Client: The target is a macrophage migration inhibitory factor family protein from Bacillota, with this sequence: MPQIIIKGMKKQDIKTISKGLVDELQQIIGCPRDYFTIEAVESAFILDGEEVAGTPFVQVNWFDRGQEVQDKAAMAIDECIRRVGYPQIDVFFLVLEESKYYENGKHY

The starting antibody Fv, numbered sequentially along each chain, is: VH: QVQLVQSGAEVKKPGASVKVSCKASGYTSTDAHMHWVRQAPGQGLEWMGYISKHRGYTSYHQNFKDRVTMTRDTSISTAYMELSRLRSDDTAVYYCARDGPEEIWTPLMAIWGQGTTVTVSS VL: DIVMSQSPSSLSASVGDRVTITCKSSQSLTGKYAVYILLAWYQQKPGKSPKLLIYWADTLESGVPDRFSGSGSGTDFTLTISSLQPEDFATYYCQQLFTGYTFGQGTKLEIK

Predicted structure:
């Protein structure tokens, strides 16, 4: 739980920021580092029939901690990614619901 | 209502291995990370490592990582800690501990087993 | 590893006393955007398993009496018992959950 899915970044850049990002997010979201997953997804970005360079697109799946925590998490993600040379960054959050999240056939 | 019940006391010789079990019982609908903590006689608590509820990842403290193996069998709600190449200073009570059901994804070692005494006598 | 240092190592007190136990981390447990401090306090009586008292530095675990409180930030944390009861004589441990889950060495609270 919190699941961080990143498109539009080089895998090596994601590896570079991952420890520092989780250091920040632990204190923002209130769970230890071993609860975070980071997935680097290779993708192609298409604009008007052309393949274009992507920009970082970050999806956070989480159980909601409210707007203030969300805003701080988004700022921390933005800062970490900006430090490795990406000037435009999109971040969005998907709120997980307990009854819709299953582990080994059982929901929360 | 969740309870962790550990296997019974063990007496071992130096160089042997011990495998302690920790079975979750009672009312629960979710698995959790399972931590292992030991306490030598008259000493403080020492975190040894955990096995993740997700994907079965393990993380071991540096002091144990070449001698400890943590596993789990989710079909019987049981976690295991095996410590090899035992020494006399491994004599301790070994606890399992897991996250409580109170907060989703808030890892609080809130539920503890009763402890398993392992004595390593030379 | 983050080293957790508790003070004092032992303490004698009387029923009704206010007691403060401190815990110091070798590195800060708070950052620029921190909302939660990943620090917990446990009580352990002889022959028993540890019992979680406080998490996130200042939040009482369910069922813990409100005479227990936690505070602190950065590297300095305290556990306070506002009026000691006979059942509070025990050893107390802090634990950081930032990286490596290390415990402090413990503080033994004894009857005077």
């Amino acid at each position: 739980m919190p699941q961080i899915i990143i498109k539009g970044m080089k895998k090596q850049d994601i590896k570079t920021i991952s420890k520092g990002l989780v250091d920040e997010l632990q204190q923002i979201i209130g769970c230890p580092r071993d609860y975070f997953t980071i997935e680097a997804v290779e993708s192609a970005f298409i604009l008007d029939g052309e393949e274009v360079a992507g920009t970082p697109f970050v999806q956070v799946n989480w159980f909601d901690r409210g707007q203030e925590v969300q805003d701080k998490a988004a700022m921390a993600i933005d800062e970490c990614i900006r430090r490795v040379g990406y000037p435009q960054i999109d971040v969005f959050f998907l709120v997980l619901e307990e009854s819709k999240y299953y582990e080994n056939g059982k929901h929360y | 209502q969740v309870q962790l019940v550990q296997s019974g006391a063990e007496v071992k010789k130096p160089g042997a291995s011990v495998k302690v079990s920790c079975k979750a019982s009672g009312y629960t609908s979710t698995d959790a990370h399972m931590h292992w903590v030991r306490q030598a006689p008259g000493q403080g608590l020492e975190w040894m490592g955990y096995i993740s509820k997700h994907r079965g990842y393990t993380s071991y403290h540096q002091n144990f990582k070449d001698r400890v193996t943590m596993t789990r069998d989710t079909s019987i709600s049981t976690a295991y800690m095996e410590l090899s190449r035992l020494r006399s200073d491994d004599t301790a009570v070994y606890y399992c501990a897991r996250d409580g059901p109170e907060e989703i994804w808030t890892p609080l070692m809130a539920i503890w087993g009763q402890g398993t005494t392992v004595t390593v006598s030379s | 590893d983050i080293v957790m240092s508790q003070s004092p190592s032992s303490l004698s007190a009387s029923v009704g006393d206010r007691v403060t136990i401190t815990c110091k981390s070798s590195q800060s447990l708070t950052g620029k955007y921190a909302v939660y401090i990943l620090l917990a306090w446990y009580q352990q009586k002889p022959g028993k398993s540890p019992k979680l008292l406080i998490y996130w530095a200042d939040t009482l675990e369910s069922g813990v009496p409100d005479r227990f409180s936690g505070s602190g930030s950065g590297t300095d944390f305290t556990l306070t018992i506002s009026s000691l009861q006979p059942e509070d004589f025990a050893t107390y441990y802090c634990q950081q959950l930032f990286t490596g889950y290390t415990f402090g060495q413990g503080t033994k609270l004894e009857i005077k």

Consultant: All structures and changes in binding discussed here are computed predictions, not laboratory measurements.

Client: What does heavy-chain Trp105Val do?

Consultant: This CDR-H3 tryptophan rests against target Met1, Pro2, Tyr35 and Phe63. The swap is predicted to be harmless. Valine makes no lasting contact, and neighbouring heavy-chain Ile104 loses target Phe63 and Glu98. The contacts don't explain why this costs so little. The starting sequence remains the working design.

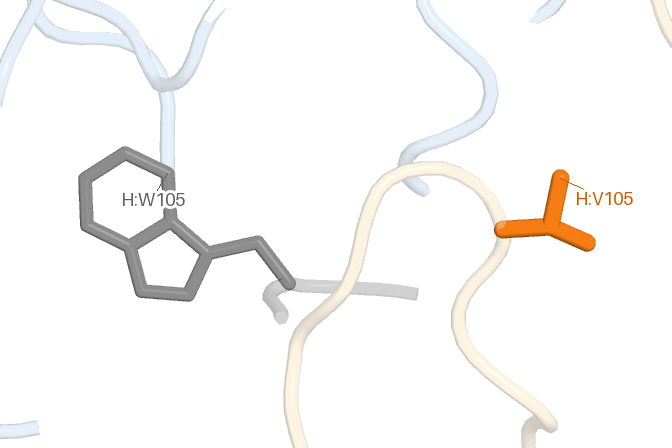
Heavy-chain Trp105Val is shown with the old side chain gray and the new one orange; target residues, blue in close-ups, are too distant to appear here. Each close-up shows one of several predicted models, with close polar atoms joined by dashes; the discussion ignores those that don't recur across predictions.

Client: And heavy-chain His54Thr?

Consultant: His54, in CDR-H2, lies against target Glu103 and hydrogen-bonds to it. The modelled interface holds level. Threonine has no steady partner, suggesting that the histidine's bond is dispensable. The swap is not kept.

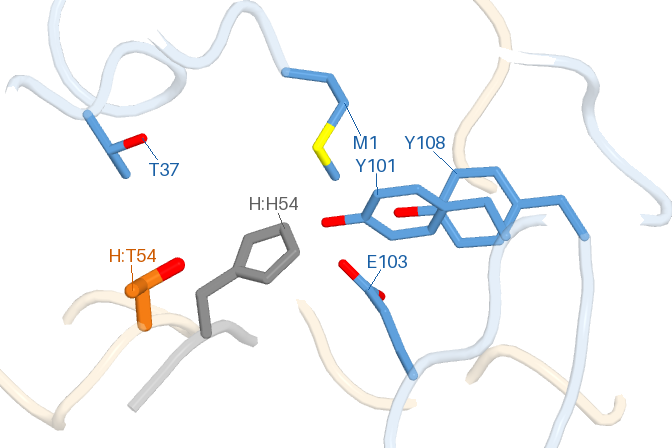
Heavy-chain His54Thr is shown with target Met1, Thr37, Tyr101, Glu103 and Tyr108.

Client: What about heavy-chain Ser29Gly + Asp31Gly?

Consultant: In CDR-H1, Ser29 grazes target Lys106 and His107, while Asp31 grazes target Asn104. The pair is predicted to be harmless, but is not carried forward. Gly29 still brushes target Lys106, and Gly31 makes no consistent contact. Both positions are probably too peripheral to matter much.

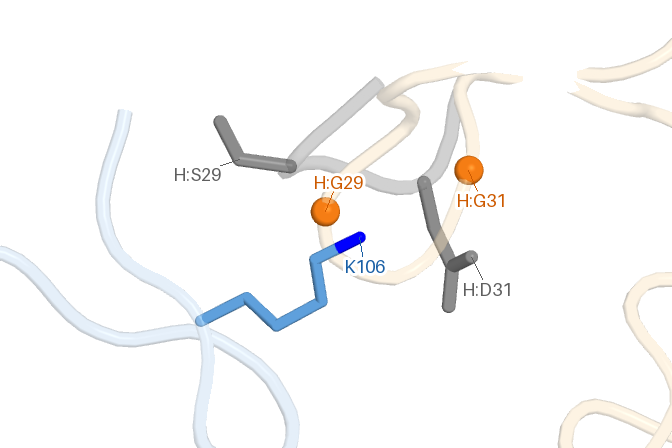
Heavy-chain Ser29Gly + Asp31Gly is shown with target Lys106.

Client: How does heavy-chain His54Pro fare?

Consultant: This again removes the histidine bonded to target Glu103, and the modelled interface is about as good as before. Proline touches Glu103 without a hydrogen bond, and heavy-chain Lys53 loses its salt bridge to that glutamate. These polar links seem to contribute little. The working design stays the same.

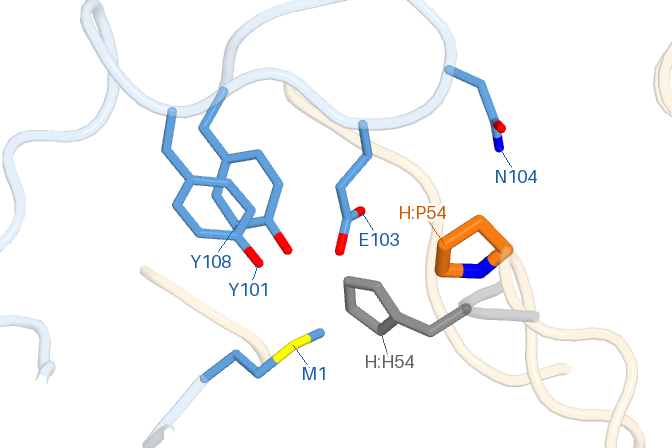
Heavy-chain His54Pro appears with target Met1, Tyr101, Glu103, Asn104 and Tyr108.

Client: And heavy-chain Ile104Phe + Trp105Glu?

Consultant: Ile104 contacts target Phe63, Glu98 and Tyr108, beside the largely nonpolar patch under Trp105. This variant is predicted to be harmless and is set aside. Phe104 meets target Phe63 and Arg65, bonding to the arginine through its backbone, while Glu105 only skims that arginine. The phenylalanine may offset the lost tryptophan, though that loss is also tolerated with valine.

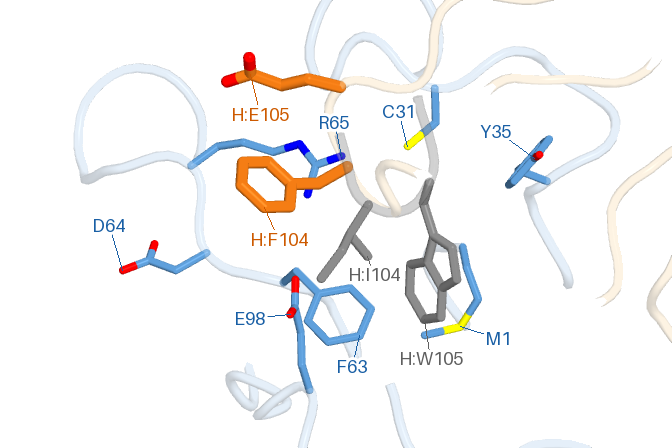
Heavy-chain Ile104Phe + Trp105Glu is shown with target residues including Met1, Tyr35, Phe63, Arg65 and Glu98.

Client: What happens with light-chain Tyr36Thr?

Consultant: This CDR-L1 tyrosine forms a backbone-to-backbone hydrogen bond with target Gln27 and covers target Ile28, Ile29, Gly30 and Arg65. The modelled interface deteriorates, so tyrosine stays. Threonine keeps the backbone bond but otherwise reaches only Gly30, and light-chain Trp56 loses its bond to that glycine. The likely cost is the broad surface the ring supplies.

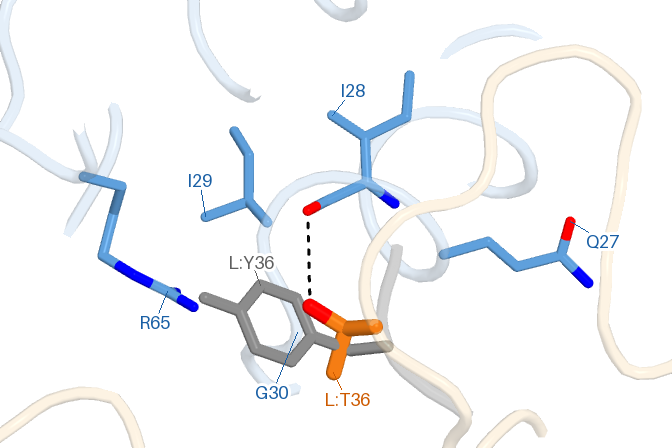
Light-chain Tyr36Thr is shown with target Gln27, Ile28, Ile29, Gly30 and Arg65.

Client: And light-chain Thr99Val?

Consultant: Thr99, in CDR-L3, only just reaches target Arg33. Replacing it is predicted to be harmless. The similarly sized valine makes the same glancing contact, so the hydroxyl probably does little here. The working design keeps threonine.

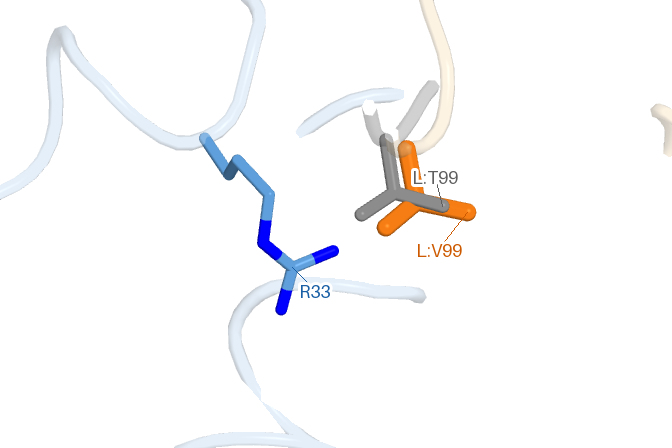
Light-chain Thr99Val appears beside target Arg33.

Client: What about light-chain Val35Pro?

Consultant: Val35, in CDR-L1, sits against target Ile28, Val69 and Lys72, and its backbone hydrogen-bonds to that of target Gln27. The swap is predicted to be very harmful and is dropped. No reliable arrangement of the complex emerges, so new contacts cannot be described. Proline lacks an amide hydrogen and restricts the backbone, which could break that bond or distort the loop.

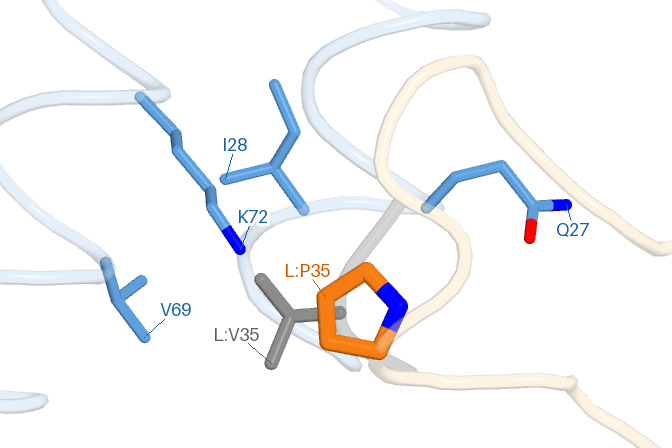
Light-chain Val35Pro is shown with target Gln27, Ile28, Val69 and Lys72.

Client: How does light-chain Tyr36Asn compare with the working design?

Consultant: It replaces the tyrosine spanning target Ile28, Ile29, Gly30 and Arg65, and is predicted to be harmful. Like threonine, asparagine retains only the Gly30 contact and the backbone bond to target Gln27. A small polar side chain apparently cannot cover the isoleucines, and the swap is discarded.

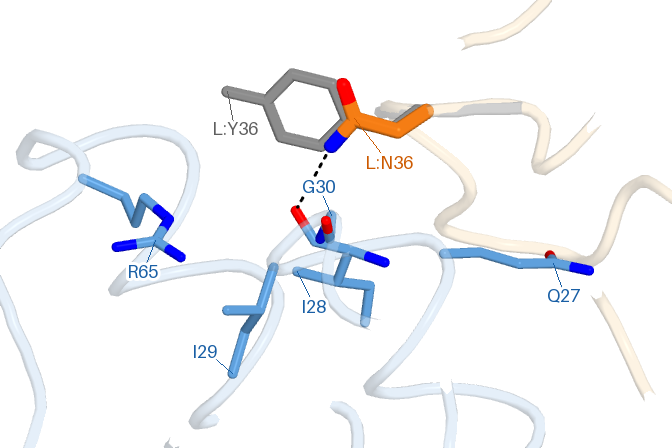
Light-chain Tyr36Asn appears with target Gln27, Ile28, Ile29, Gly30 and Arg65.

Client: And heavy-chain His33Asp?

Consultant: His33, in CDR-H1, leans on target Tyr35. The modelled interface improves, and this variant becomes the working design. Aspartate keeps the contact and adds a hydrogen bond, plausibly because its carboxylate is a good acceptor for the tyrosine hydroxyl.

The binder also shifts. Heavy-chain Ser52 now bonds to target Asp34, and heavy-chain His54 reaches target Met1 and Tyr35. Meanwhile, heavy-chain Asp99 gives up its bond to that tyrosine, and heavy-chain Lys53 its salt bridge. The gain may reflect this whole rearrangement.

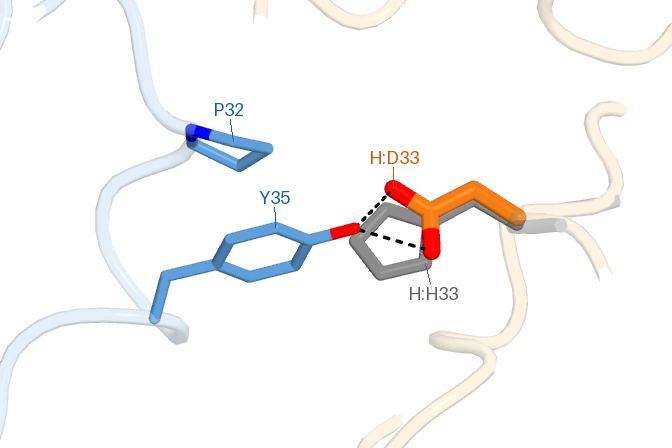
Heavy-chain His33Asp is shown with target Pro32 and Tyr35.

Client: What does heavy-chain His54Tyr do in that setting?

Consultant: His54 now touches target Met1 and Tyr35 and bonds to target Glu103. The swap is predicted to be harmless but is not adopted. Tyrosine keeps the Met1 and Tyr35 contacts without the bond, again suggesting that the bond is optional.

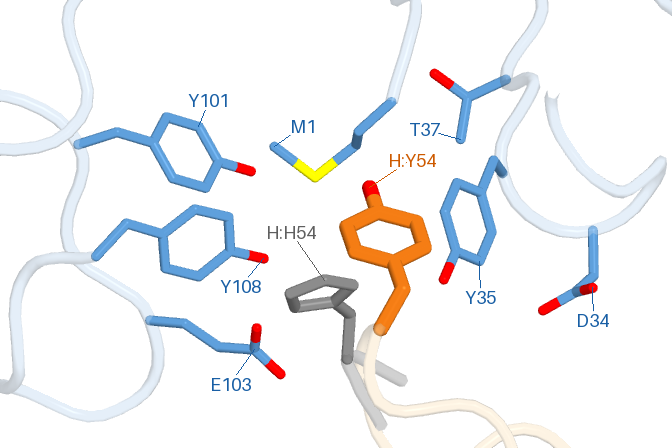
Heavy-chain His54Tyr appears with target residues including Met1, Tyr35, Thr37 and Glu103.

Client: And light-chain Tyr36Gln?

Consultant: In the working design, this tyrosine lies over target Ile28, Ile29 and Gly30. With glutamine the modelled interface deteriorates, so tyrosine remains. Only the backbone bond to target Gln27 survives at this position, and heavy-chain Thr106 loses a bond to target Gly30. As with threonine and asparagine, the missing ring is the likely cause.

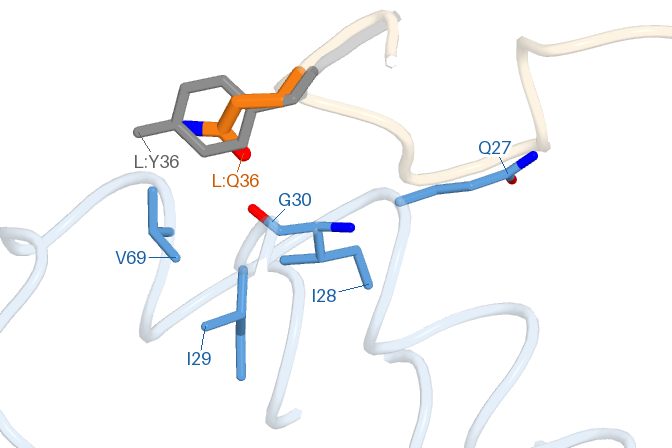
Light-chain Tyr36Gln is shown with target Gln27, Ile28, Ile29, Gly30 and Val69.

Client: What about heavy-chain Ser52Leu?

Consultant: Ser52, in CDR-H2, hydrogen-bonds to target Asp34. The swap is predicted to be helpful and joins the working design. Leucine loses the bond but nestles against target Pro32, Asp34 and Tyr35, and heavy-chain Tyr50 also reaches that proline. Covering the proline and tyrosine rings is probably worth more than a hydrogen bond that water can replace.

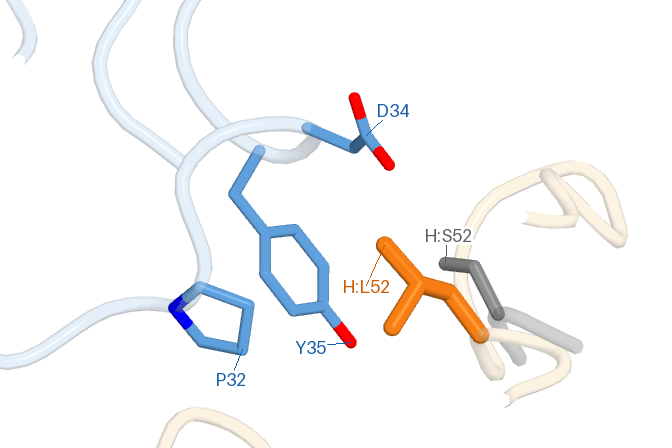
Heavy-chain Ser52Leu appears with target Pro32, Asp34 and Tyr35.

Client: And heavy-chain His54Tyr + Asp99Pro?

Consultant: Here His54 touches target Met1 and Tyr35 and bonds to target Glu103 and Tyr108, while Asp99, in CDR-H3, has no stable target contact. The modelled interface improves, and both swaps are kept. Tyr54 covers target Met1, Tyr35 and Thr37, Pro99 gains no lasting contact, and heavy-chain Trp105 now bonds to target Glu98.

Tyrosine may add useful surface, and proline may steady the loop. Neither can take the credit, since Asp99Pro never appears alone and His54Tyr alone is neutral in the design with Ser52.

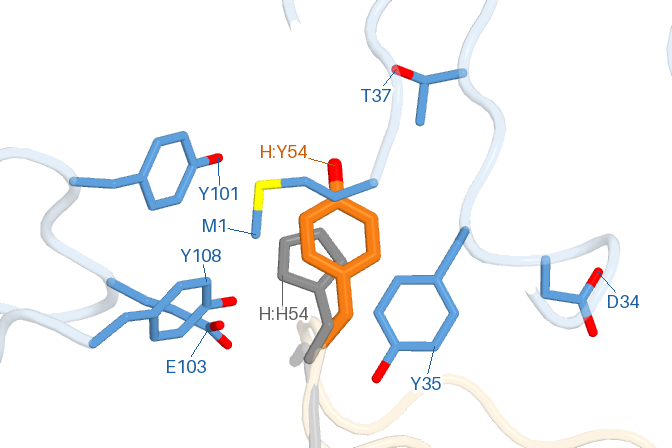
Heavy-chain His54Tyr is shown with target residues including Met1, Tyr35, Thr37, Glu103 and Tyr108.

Client: Which design comes out best overall?

Consultant: The one carrying heavy-chain His33Asp + Ser52Leu + His54Tyr + Asp99Pro, with the light chain unchanged. Its modelled interface is confidently predicted and improves greatly on the start. Its sequence is: VH: QVQLVQSGAEVKKPGASVKVSCKASGYTSTDADMHWVRQAPGQGLEWMGYILKYRGYTSYHQNFKDRVTMTRDTSISTAYMELSRLRSDDTAVYYCARPGPEEIWTPLMAIWGQGTTVTVSS VL: DIVMSQSPSSLSASVGDRVTITCKSSQSLTGKYAVYILLAWYQQKPGKSPKLLIYWADTLESGVPDRFSGSGSGTDFTLTISSLQPEDFATYYCQQLFTGYTFGQGTKLEIK

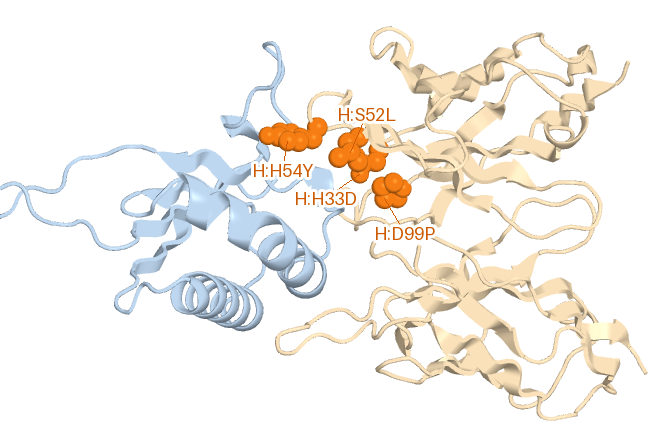
The whole final complex shows the target in pale blue and the binder in pale orange, with side chains that differ from the start as orange spheres.

Client: So what does this target want from a binder?

Consultant: The predictions favor a light-chain CDR-L1 whose backbone pairs with target Gln27, with a nonpolar valine at position 35 and a broad aromatic side chain at 36 over target Ile28 to Gly30. Around target Pro32, Asp34 and Tyr35, they favor a hydrogen-bond acceptor such as heavy-chain Asp33 beside a hydrophobic heavy-chain Leu52, with heavy-chain Tyr54 and Pro99 added together.

Heavy-chain positions 29, 31, 54, 104 and 105 and light-chain position 99 tolerate the swaps tried, and the polar links from heavy-chain Lys53 and His54 to target Glu103 appear optional. The predictions argue against proline at light-chain position 35 and against smaller polar replacements for light-chain Tyr36.